# Editing a nanobody against a glutaredoxin

The target is a glutaredoxin from unclassified Caudoviricetes.

Target sequence: MKGNIRIYGIENIATELAHALCDMAGVTPVKLLLNEHFKEETAIAIVDANYHETGYPIIFCGSKYLGGVDELRELLKNKC

Starting nanobody, numbered sequentially along the chain: EVQLVESGGGLVQPGGSLRLSCAASGYPISFDPTGWYRQAPGKGREFVAAISSGGITGYADSVKGRFTISRDNSKNTVYLQMNSLRAEDTAVYYCAADIKNIRNHNYWGQGTQVTVSS

Predicted complex (target, then binder):
């Protein structure tokens, strides 16, 4: 199975939860951290491009914007 | 004015149990993810457990199977049930909650000390 999950995150609860869900499912996401791997301008552009006002984490499967932790959990149930 | 107040810490023997509480005021706890971090002396902060607004839970590997996070929306409170405690669980435990929009970070409580010692 391709490991196409990308997580744009910060130091917050929701990002940690997204990482933990991937670990539980045996999936290794690409973990991107604000100011280490991307800048806030990038995150704002992603959110604006997807007509969404969600905060971190910002989660993709391949080119598909999933949203946040709830959408990630649903994806992992189907892919695991 | 958002406040998070931890309670339930204390001194316990190895193998024992504690239940931590995180009472929120000024904000419905169910709106955003809430969780626990801990920090032992001389170490960095470590994620422990989290519960999402939708009730999805996650745990650090070091506590899986021993700790359980839960939420009581009617009391605006999140709990951490800690069982089978070990010396390495000794730390100050902080409740934290994510607060809305892309720029916000966690709100933090003052912390509650958990000491596991013979």
């Amino acid at each position: 199975m391709k490991g196409n999950i990308r997580i744009y995150g910060i130091e917050n609860i929701a990002t940690e939860l997204a990482h933990a869900l991937c670990d539980m499912a045996g999936v290794t996401p690409v973990k991107l951290l604000l100011n280490e791997h991307f800048k806030e301008e990038t995150a704002i552009a992603i959110v604006d491009a997807n007509y969404h006002e969600t905060g971190y984490p910002i989660i993709f499967c391949g080119s598909k914007y999933l949203g946040g932790v709830d959408e990630l959990r649903e994806l992992l149930k189907n892919k695991c | 004015e958002v406040q998070l107040v931890e309670s339930g810490g204390g001194l316990v023997q190895p193998g024992g149990s504690l239940r931590l509480s995180c009472a929120a005021s000024g904000y419905p706890i169910s709106f955003d993810p809430t969780g626990w971090y801990r920090q032992a002396p001389g170490k960095g902060r470590e994620f422990v457990a989290a519960i999402s607004s939708g009730g999805i839970t996650g745990y650090a590997d070091s506590v899986k199977g021993r700790f359980t996070i839960s939420r009581d929306n009617s009391k605006n409170t999140v709990y951490l049930q800690m069982n089978s405690l070990r010396a390495e669980d000794t730390a100050v435990y902080y409740c934290a909650a994510d607060i809305k929009n892309i720029r916000n970070h966690n709100y933090w409580g003052q912390g509650t000390q958990v000491t596991v010692s013979s």

All structures here, and every gain, loss or tie, come from computation rather than measurement.

## S52T

Ser52, in the binder's CDR2, only grazes target Leu17 and Asp70, and S52T adds a methyl group to it. The variant ranks level with the starting design, which remains the running best. Thr52 rests against target Leu17, but binder Ile56 leaves target Asp70, and binder Arg103 loses its salt bridge to target Glu40. The gain and losses may cancel.

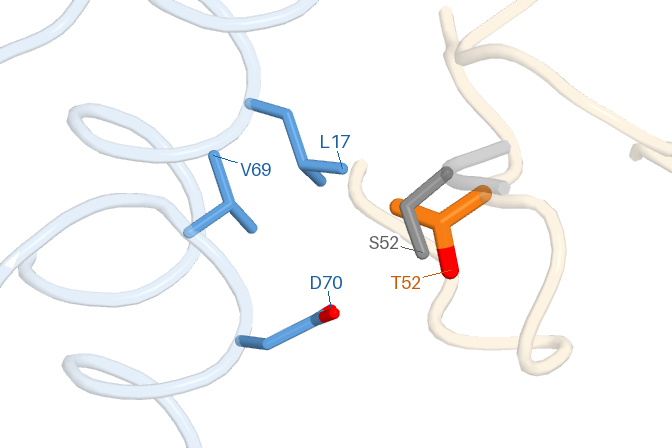
S52T beside target Leu17, Val69 and Asp70, with the old side chain in gray, the new one in orange and target residues in blue. Throughout, dashed lines are the polar contacts of just the one model drawn; some don't hold up in repeat predictions, and the text doesn't count them.

## S52I

S52I replaces the same lightly engaged serine with a larger, purely hydrophobic residue. This is predicted to diminish binding. Ile52 reaches target Leu17 and Val69, while binder Ile56 comes off target Leu21 and binder Arg103 sits less closely against target Glu40. Isoleucine suits these nonpolar partners chemically, but its bulk may displace the rest of CDR2.

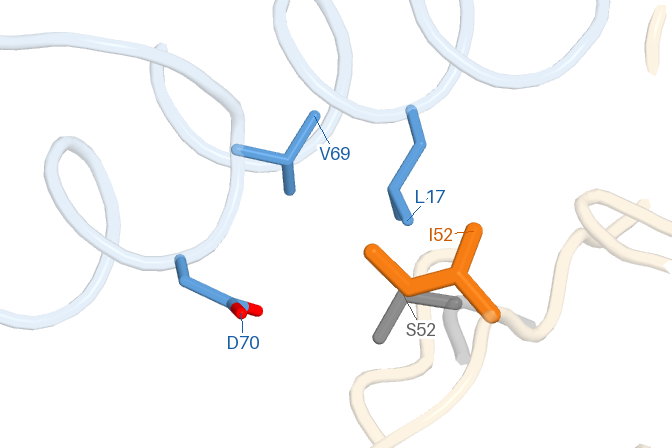
S52I with target Leu17, Val69 and Asp70.

## G58N

G58N gives a polar side chain to binder Gly58, a CDR2 residue that skims Leu17 and Ala20 on a target helix. The variant ranks far lower, and no reliable binding arrangement emerges. Glycine probably lets the binder approach this helix more closely than asparagine can.

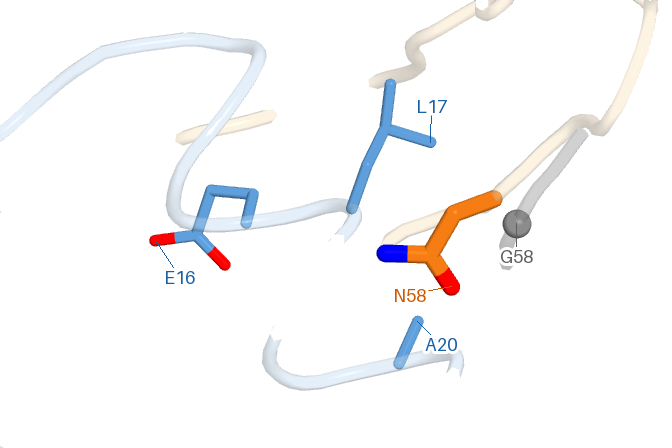
G58N with target Glu16, Leu17 and Ala20.

## P33N and S53Y

P33N changes a CDR1 proline lying against target Ile13 and Ala14, while S53Y enlarges a CDR2 serine with no consistent partner. The modelled interaction is essentially unchanged, and neither edit is kept. Asn33 holds only target Ala14, and Tyr53 finds nothing lasting. Binder Asn106 gains a hydrogen bond to the backbone of target Glu11, perhaps offsetting the lost Ile13 contact and looser packing of binder Arg103 against target Glu40.

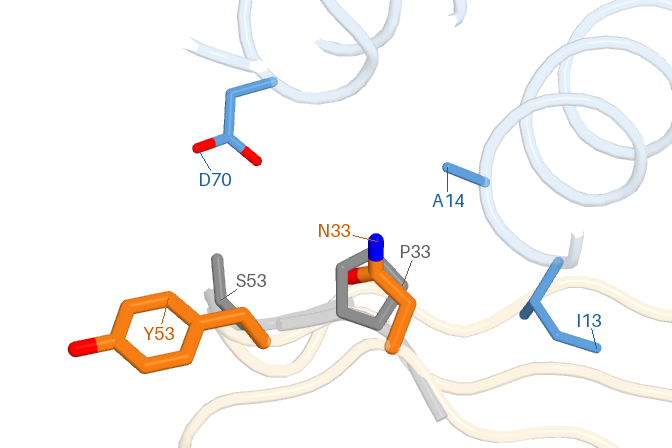
P33N and S53Y with target Ile13, Ala14 and Asp70.

## I102H

In the binder's CDR3, Ile102 leans on target Ala43, Gly55 and Tyr56. I102H substitutes a more polar ring. Predicted binding holds steady, so the starting design stays. His102 has no persistent partner, and the interface rearranges: target Ile13 trades binder Pro33 and Ala96 for Phe47 and Ala50, and binder Ser52 hydrogen-bonds to target Asp70. These shifts may compensate for the lost hydrophobic contact.

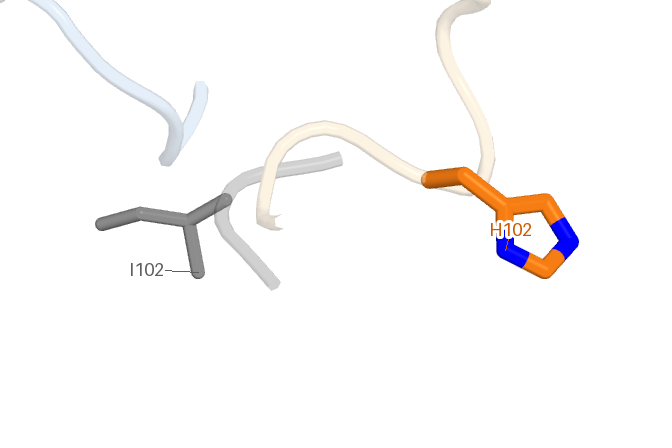
I102H, with the old binder laid onto the new pose and no target residue near enough to draw.

## G58K and R103N

G58K places a long, charged side chain where the binder skims target Leu17 and Ala20. R103N removes the CDR3 arginine paired with target Glu40. The modelled interaction gets much weaker, with no dependable pose. Since G58N alone had a similar effect, crowding at position 58 could be enough, which leaves the cost of R103N unknown.

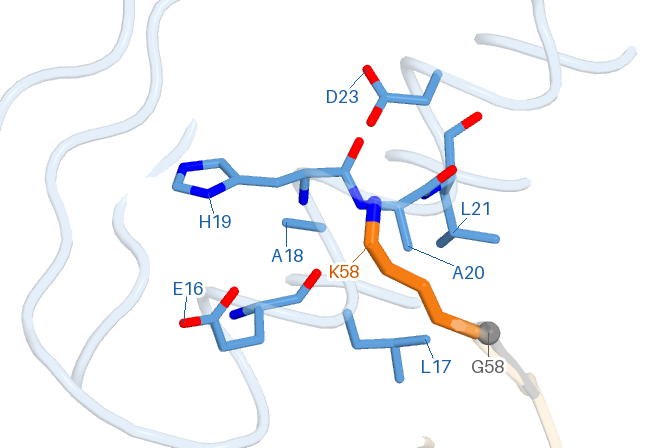
G58K laid onto the earlier design's pose, with target Glu16, Leu17, Ala18, His19, Ala20, Leu21 and Asp23.

## G35D and T57W

Binder Gly35, in CDR1, brushes target Ile13, and Thr57, in CDR2, brushes target Leu17 and Leu21. Together, G35D and T57W are predicted to diminish binding sharply. The complex has no trustworthy geometry. A carboxylate beside isoleucine or a bulky indole against the helix could each be responsible.

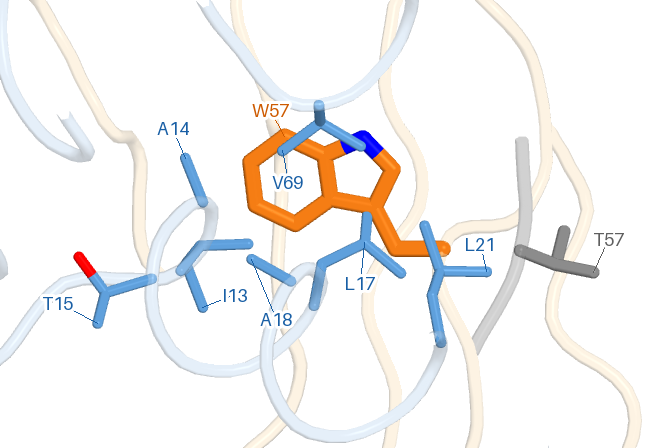
T57W laid onto the earlier design's pose, with target Ile13, Ala14, Thr15, Leu17, Ala18, Leu21 and Val69.

## G35P and H105E

G35P puts proline at the binder glycine beside target Ile13, and H105E makes an acid of a CDR3 histidine with no regular partner. This pair ranks much lower than the running best and cannot be placed on the target with confidence. Both variants that replace Gly35 fare badly, suggesting a need for its small size or flexibility, though neither changes it alone.

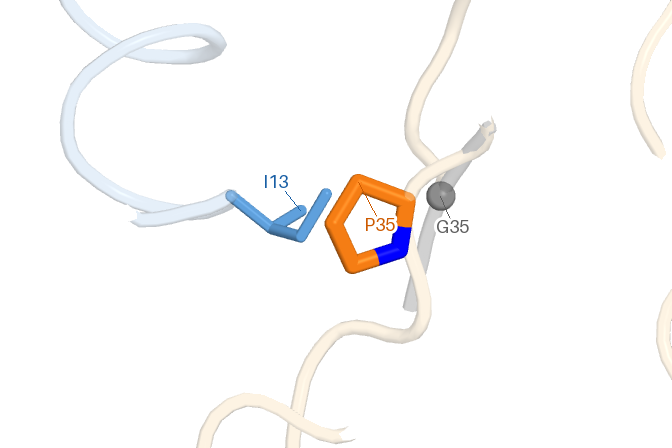
G35P laid onto the earlier design's pose, with target Ile13.

## D98H

Binder Asp98, in CDR3, contacts target Asn12 and Ile13 and hydrogen-bonds to the backbone of Ile13 and Ala14. D98H exchanges its negative charge for an imidazole ring. The edit is predicted to boost binding, and this variant becomes the running best.

His98 sits against target Ala14 and hydrogen-bonds to the backbone of target Tyr56. Target Ile13 again moves from binder Pro33 and Ala96 to Phe47 and Ala50, and Phe47 also reaches target Ala20. A mostly neutral ring may be easier to bury here than a carboxylate.

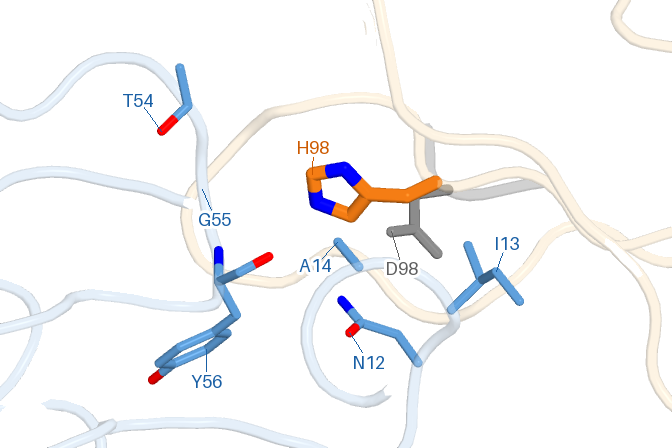
D98H with target Asn12, Ile13, Ala14, Thr54, Gly55 and Tyr56.

## H105K

In the new running best, binder His105 lies against Ile10 in a target loop. H105K swaps the ring for a flexible, charged chain. The modelled interaction gets weaker. Lys105 makes no lasting contact, so the likely cost is losing the ring's cover over Ile10.

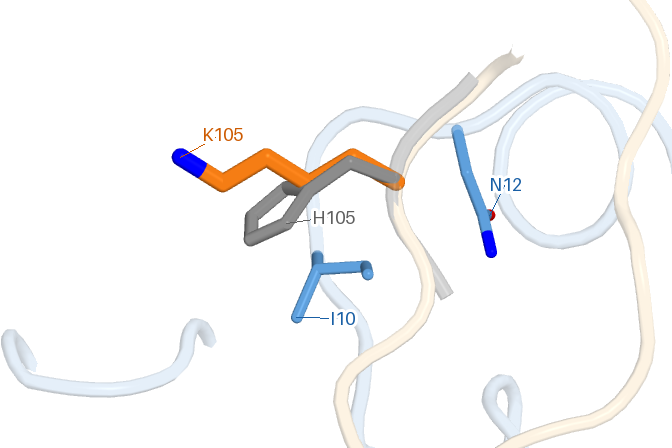
H105K with target Ile10 and Asn12.

## N106R

Binder Asn106, in CDR3, touches target Asn12 and hydrogen-bonds to the backbone of target Ile13. With N106R, the design ranks lower. Arg106 contacts target Glu11 and Asn12, bonding to the backbone of Glu11 instead of Ile13. Binder His98 gains a hydrogen bond to target Asn12 but leaves Ala14. The shorter amide seems to hold CDR3 in a more favorable position.

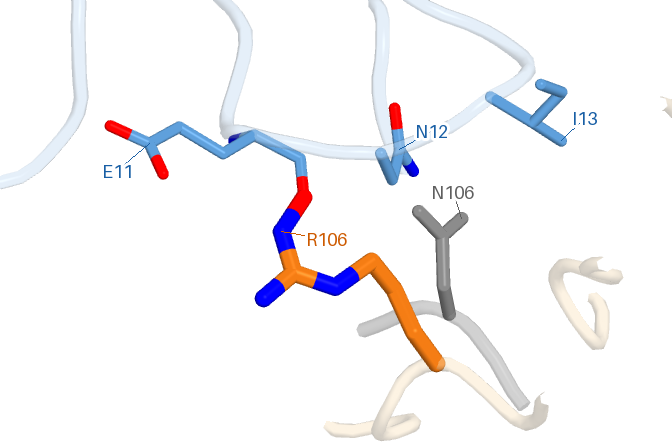
N106R with target Glu11, Asn12 and Ile13.

## P33D and G58T

P33D introduces an acid where the binder's proline meets target Ala14. G58T adds a branched side chain where the glycine grazes target Leu17, Ala20 and Met24. Predicted binding drops steeply, and no credible pose remains. The result fits the earlier signs of crowding at position 58, so it says little about Asp33.

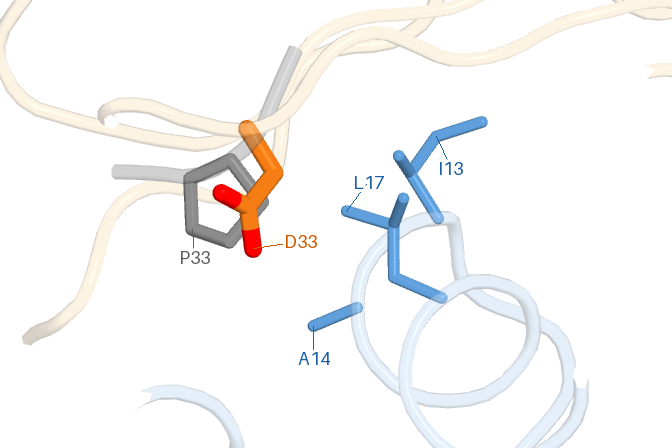
P33D with target Ile13, Ala14 and Leu17.

## G58T and I102F

Here G58T, facing the same helix, accompanies I102F, which makes an aromatic residue of the binder isoleucine touching target Ala43, Val47 and Tyr56. The variant ranks far below the running best, with its placement unresolved. Every replacement of Gly58 has this result, making G58T the likelier cause and leaving phenylalanine unjudged.

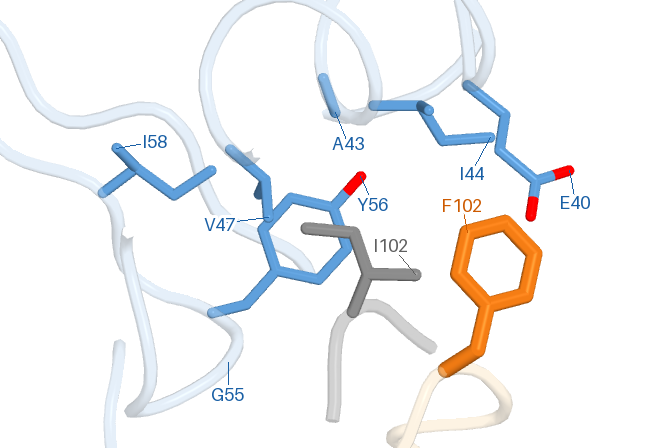
I102F laid onto the earlier design's pose, with target Glu40, Ala43, Ile44, Val47, Gly55, Tyr56 and Ile58.

## I56F

Binder Ile56, in CDR2, spans target Leu21, Asp70 and Arg73. I56F makes little difference to predicted binding and is not carried forward. Phe56 retains only Arg73. An aromatic ring can pair well with arginine, which may make up for the narrower contact.

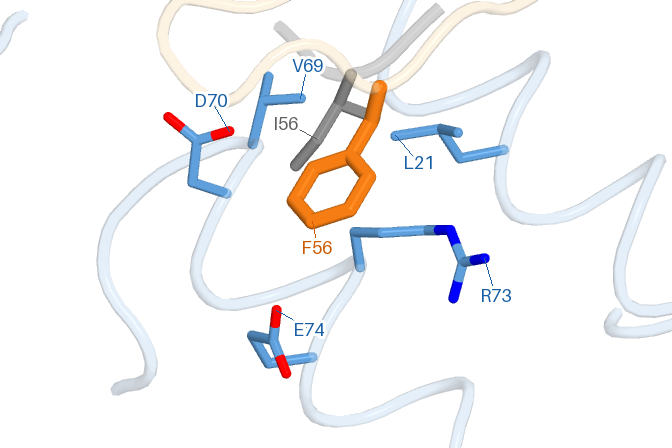
I56F with target Leu21, Val69, Asp70, Arg73 and Glu74.

## A96P

A96P alters the base of the binder's CDR3, where alanine just reaches target Ile13. The modelled interaction gets weaker. Pro96 touches Ile13 just as lightly, but binder Phe47 leaves target Ala20, Ala50 leaves Ile13, and His98 loses its bond to the Tyr56 backbone. New contacts from binder Ile102 to target Ile44 and from Asn106 to the Glu11 backbone evidently fall short. Proline may distort the backbone that supports the loop.

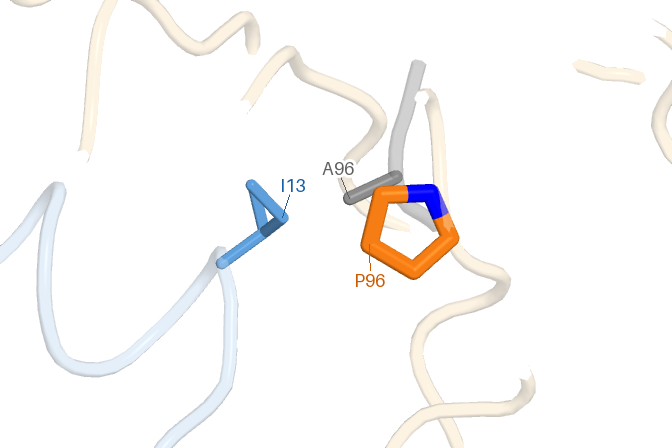
A96P with target Ile13.

## S52T and N104G

Binder Ser52 now hydrogen-bonds to target Asp70, and Asn104, in CDR3, bonds through its own backbone to target Asn12. Combining S52T with N104G is predicted to boost binding, and both edits enter the running best.

Thr52 only brushes target Leu17 and Val69, while Gly104 preserves the backbone bond. Binder Pro33 gains target Ile13 and Leu17, and Asn106 settles against Ile13, although His98 loses its bond to target Tyr56. Glycine may let CDR3 seat more comfortably. S52T was neutral alone, but in a different background, so neither edit can take the credit.

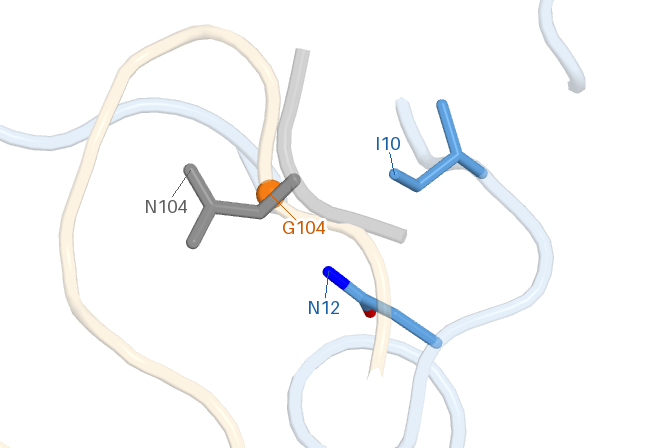
N104G with target Ile10 and Asn12.

## Y59G and A96R

Y59G strips the ring from a CDR2 tyrosine lightly touching target Ala20 and Met24. A96R puts a long cation in place of the binder alanine near target Ile13. The modelled interaction becomes far weaker, and the binder finds no convincing position. Arginine may crowd Ile13, or losing tyrosine may loosen CDR2; the pair cannot separate these causes.

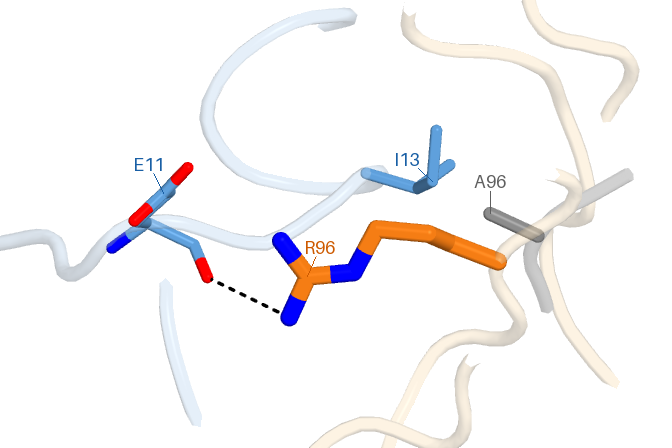
A96R with target Glu11 and Ile13.

## P33T and I102L

Binder Pro33 now contacts target Ile13, Ala14 and Leu17, and Ile102 contacts target Val47 and Gly55. The variant with P33T and I102L ranks higher and becomes the running best. Thr33 keeps Ile13 and Ala14, while Leu102 shifts onto target Tyr56. Leucine may fit that ring better, or threonine may relax CDR1, but the contacts alone do not explain the gain.

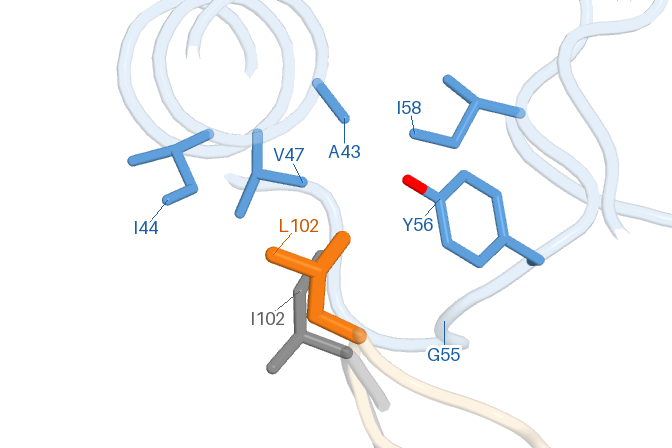
I102L with target Ala43, Ile44, Val47, Gly55, Tyr56 and Ile58.

## The resulting design

The overall best carries P33T, S52T, D98H, I102L and N104G. It ranks far higher than the start, with moderate confidence in its predicted interface.

Final sequence: EVQLVESGGGLVQPGGSLRLSCAASGYPISFDTTGWYRQAPGKGREFVAAITSGGITGYADSVKGRFTISRDNSKNTVYLQMNSLRAEDTAVYYCAAHIKNLRGHNYWGQGTQVTVSS

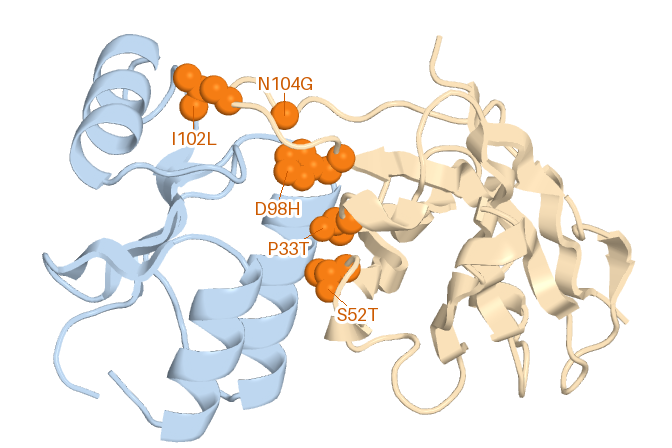
The whole final complex, with the target in pale blue, the binder in pale orange and side chains that differ from the start as orange spheres.

## What this target wants from a binder

The predictions favor close, largely nonpolar cover of the target helix running from Ile13 to Leu21. Binder Thr33, Ala50 and the framework aromatics Tyr37 and Phe47 surround Ile13, with Tyr37 also bonding to the target backbone. A hydrophobic residue at binder position 56, isoleucine or phenylalanine, reaches target Arg73.

In CDR3, they favor histidine over aspartate at 98, beside target Ala14, the only gain traced to a single edit. His105 covers target Ile10, the Gly104 backbone bonds to target Asn12, and the short amide of Asn106 bonds to the Ile13 backbone. Leu102 meets target Tyr56, though histidine was tolerated there in the starting design. Arg103 pairs with target Glu40, but one variant loses that salt bridge without ranking lower.

The predictions argue most clearly for keeping binder Gly58 and, with less direct evidence, Gly35. They prefer alanine at 96 and serine or threonine at 52, and disfavor Ile52, Pro96, Lys105 and Arg106. Binder Asp61 remains near the like-charged target Asp23, a possible repulsion that no variant tests.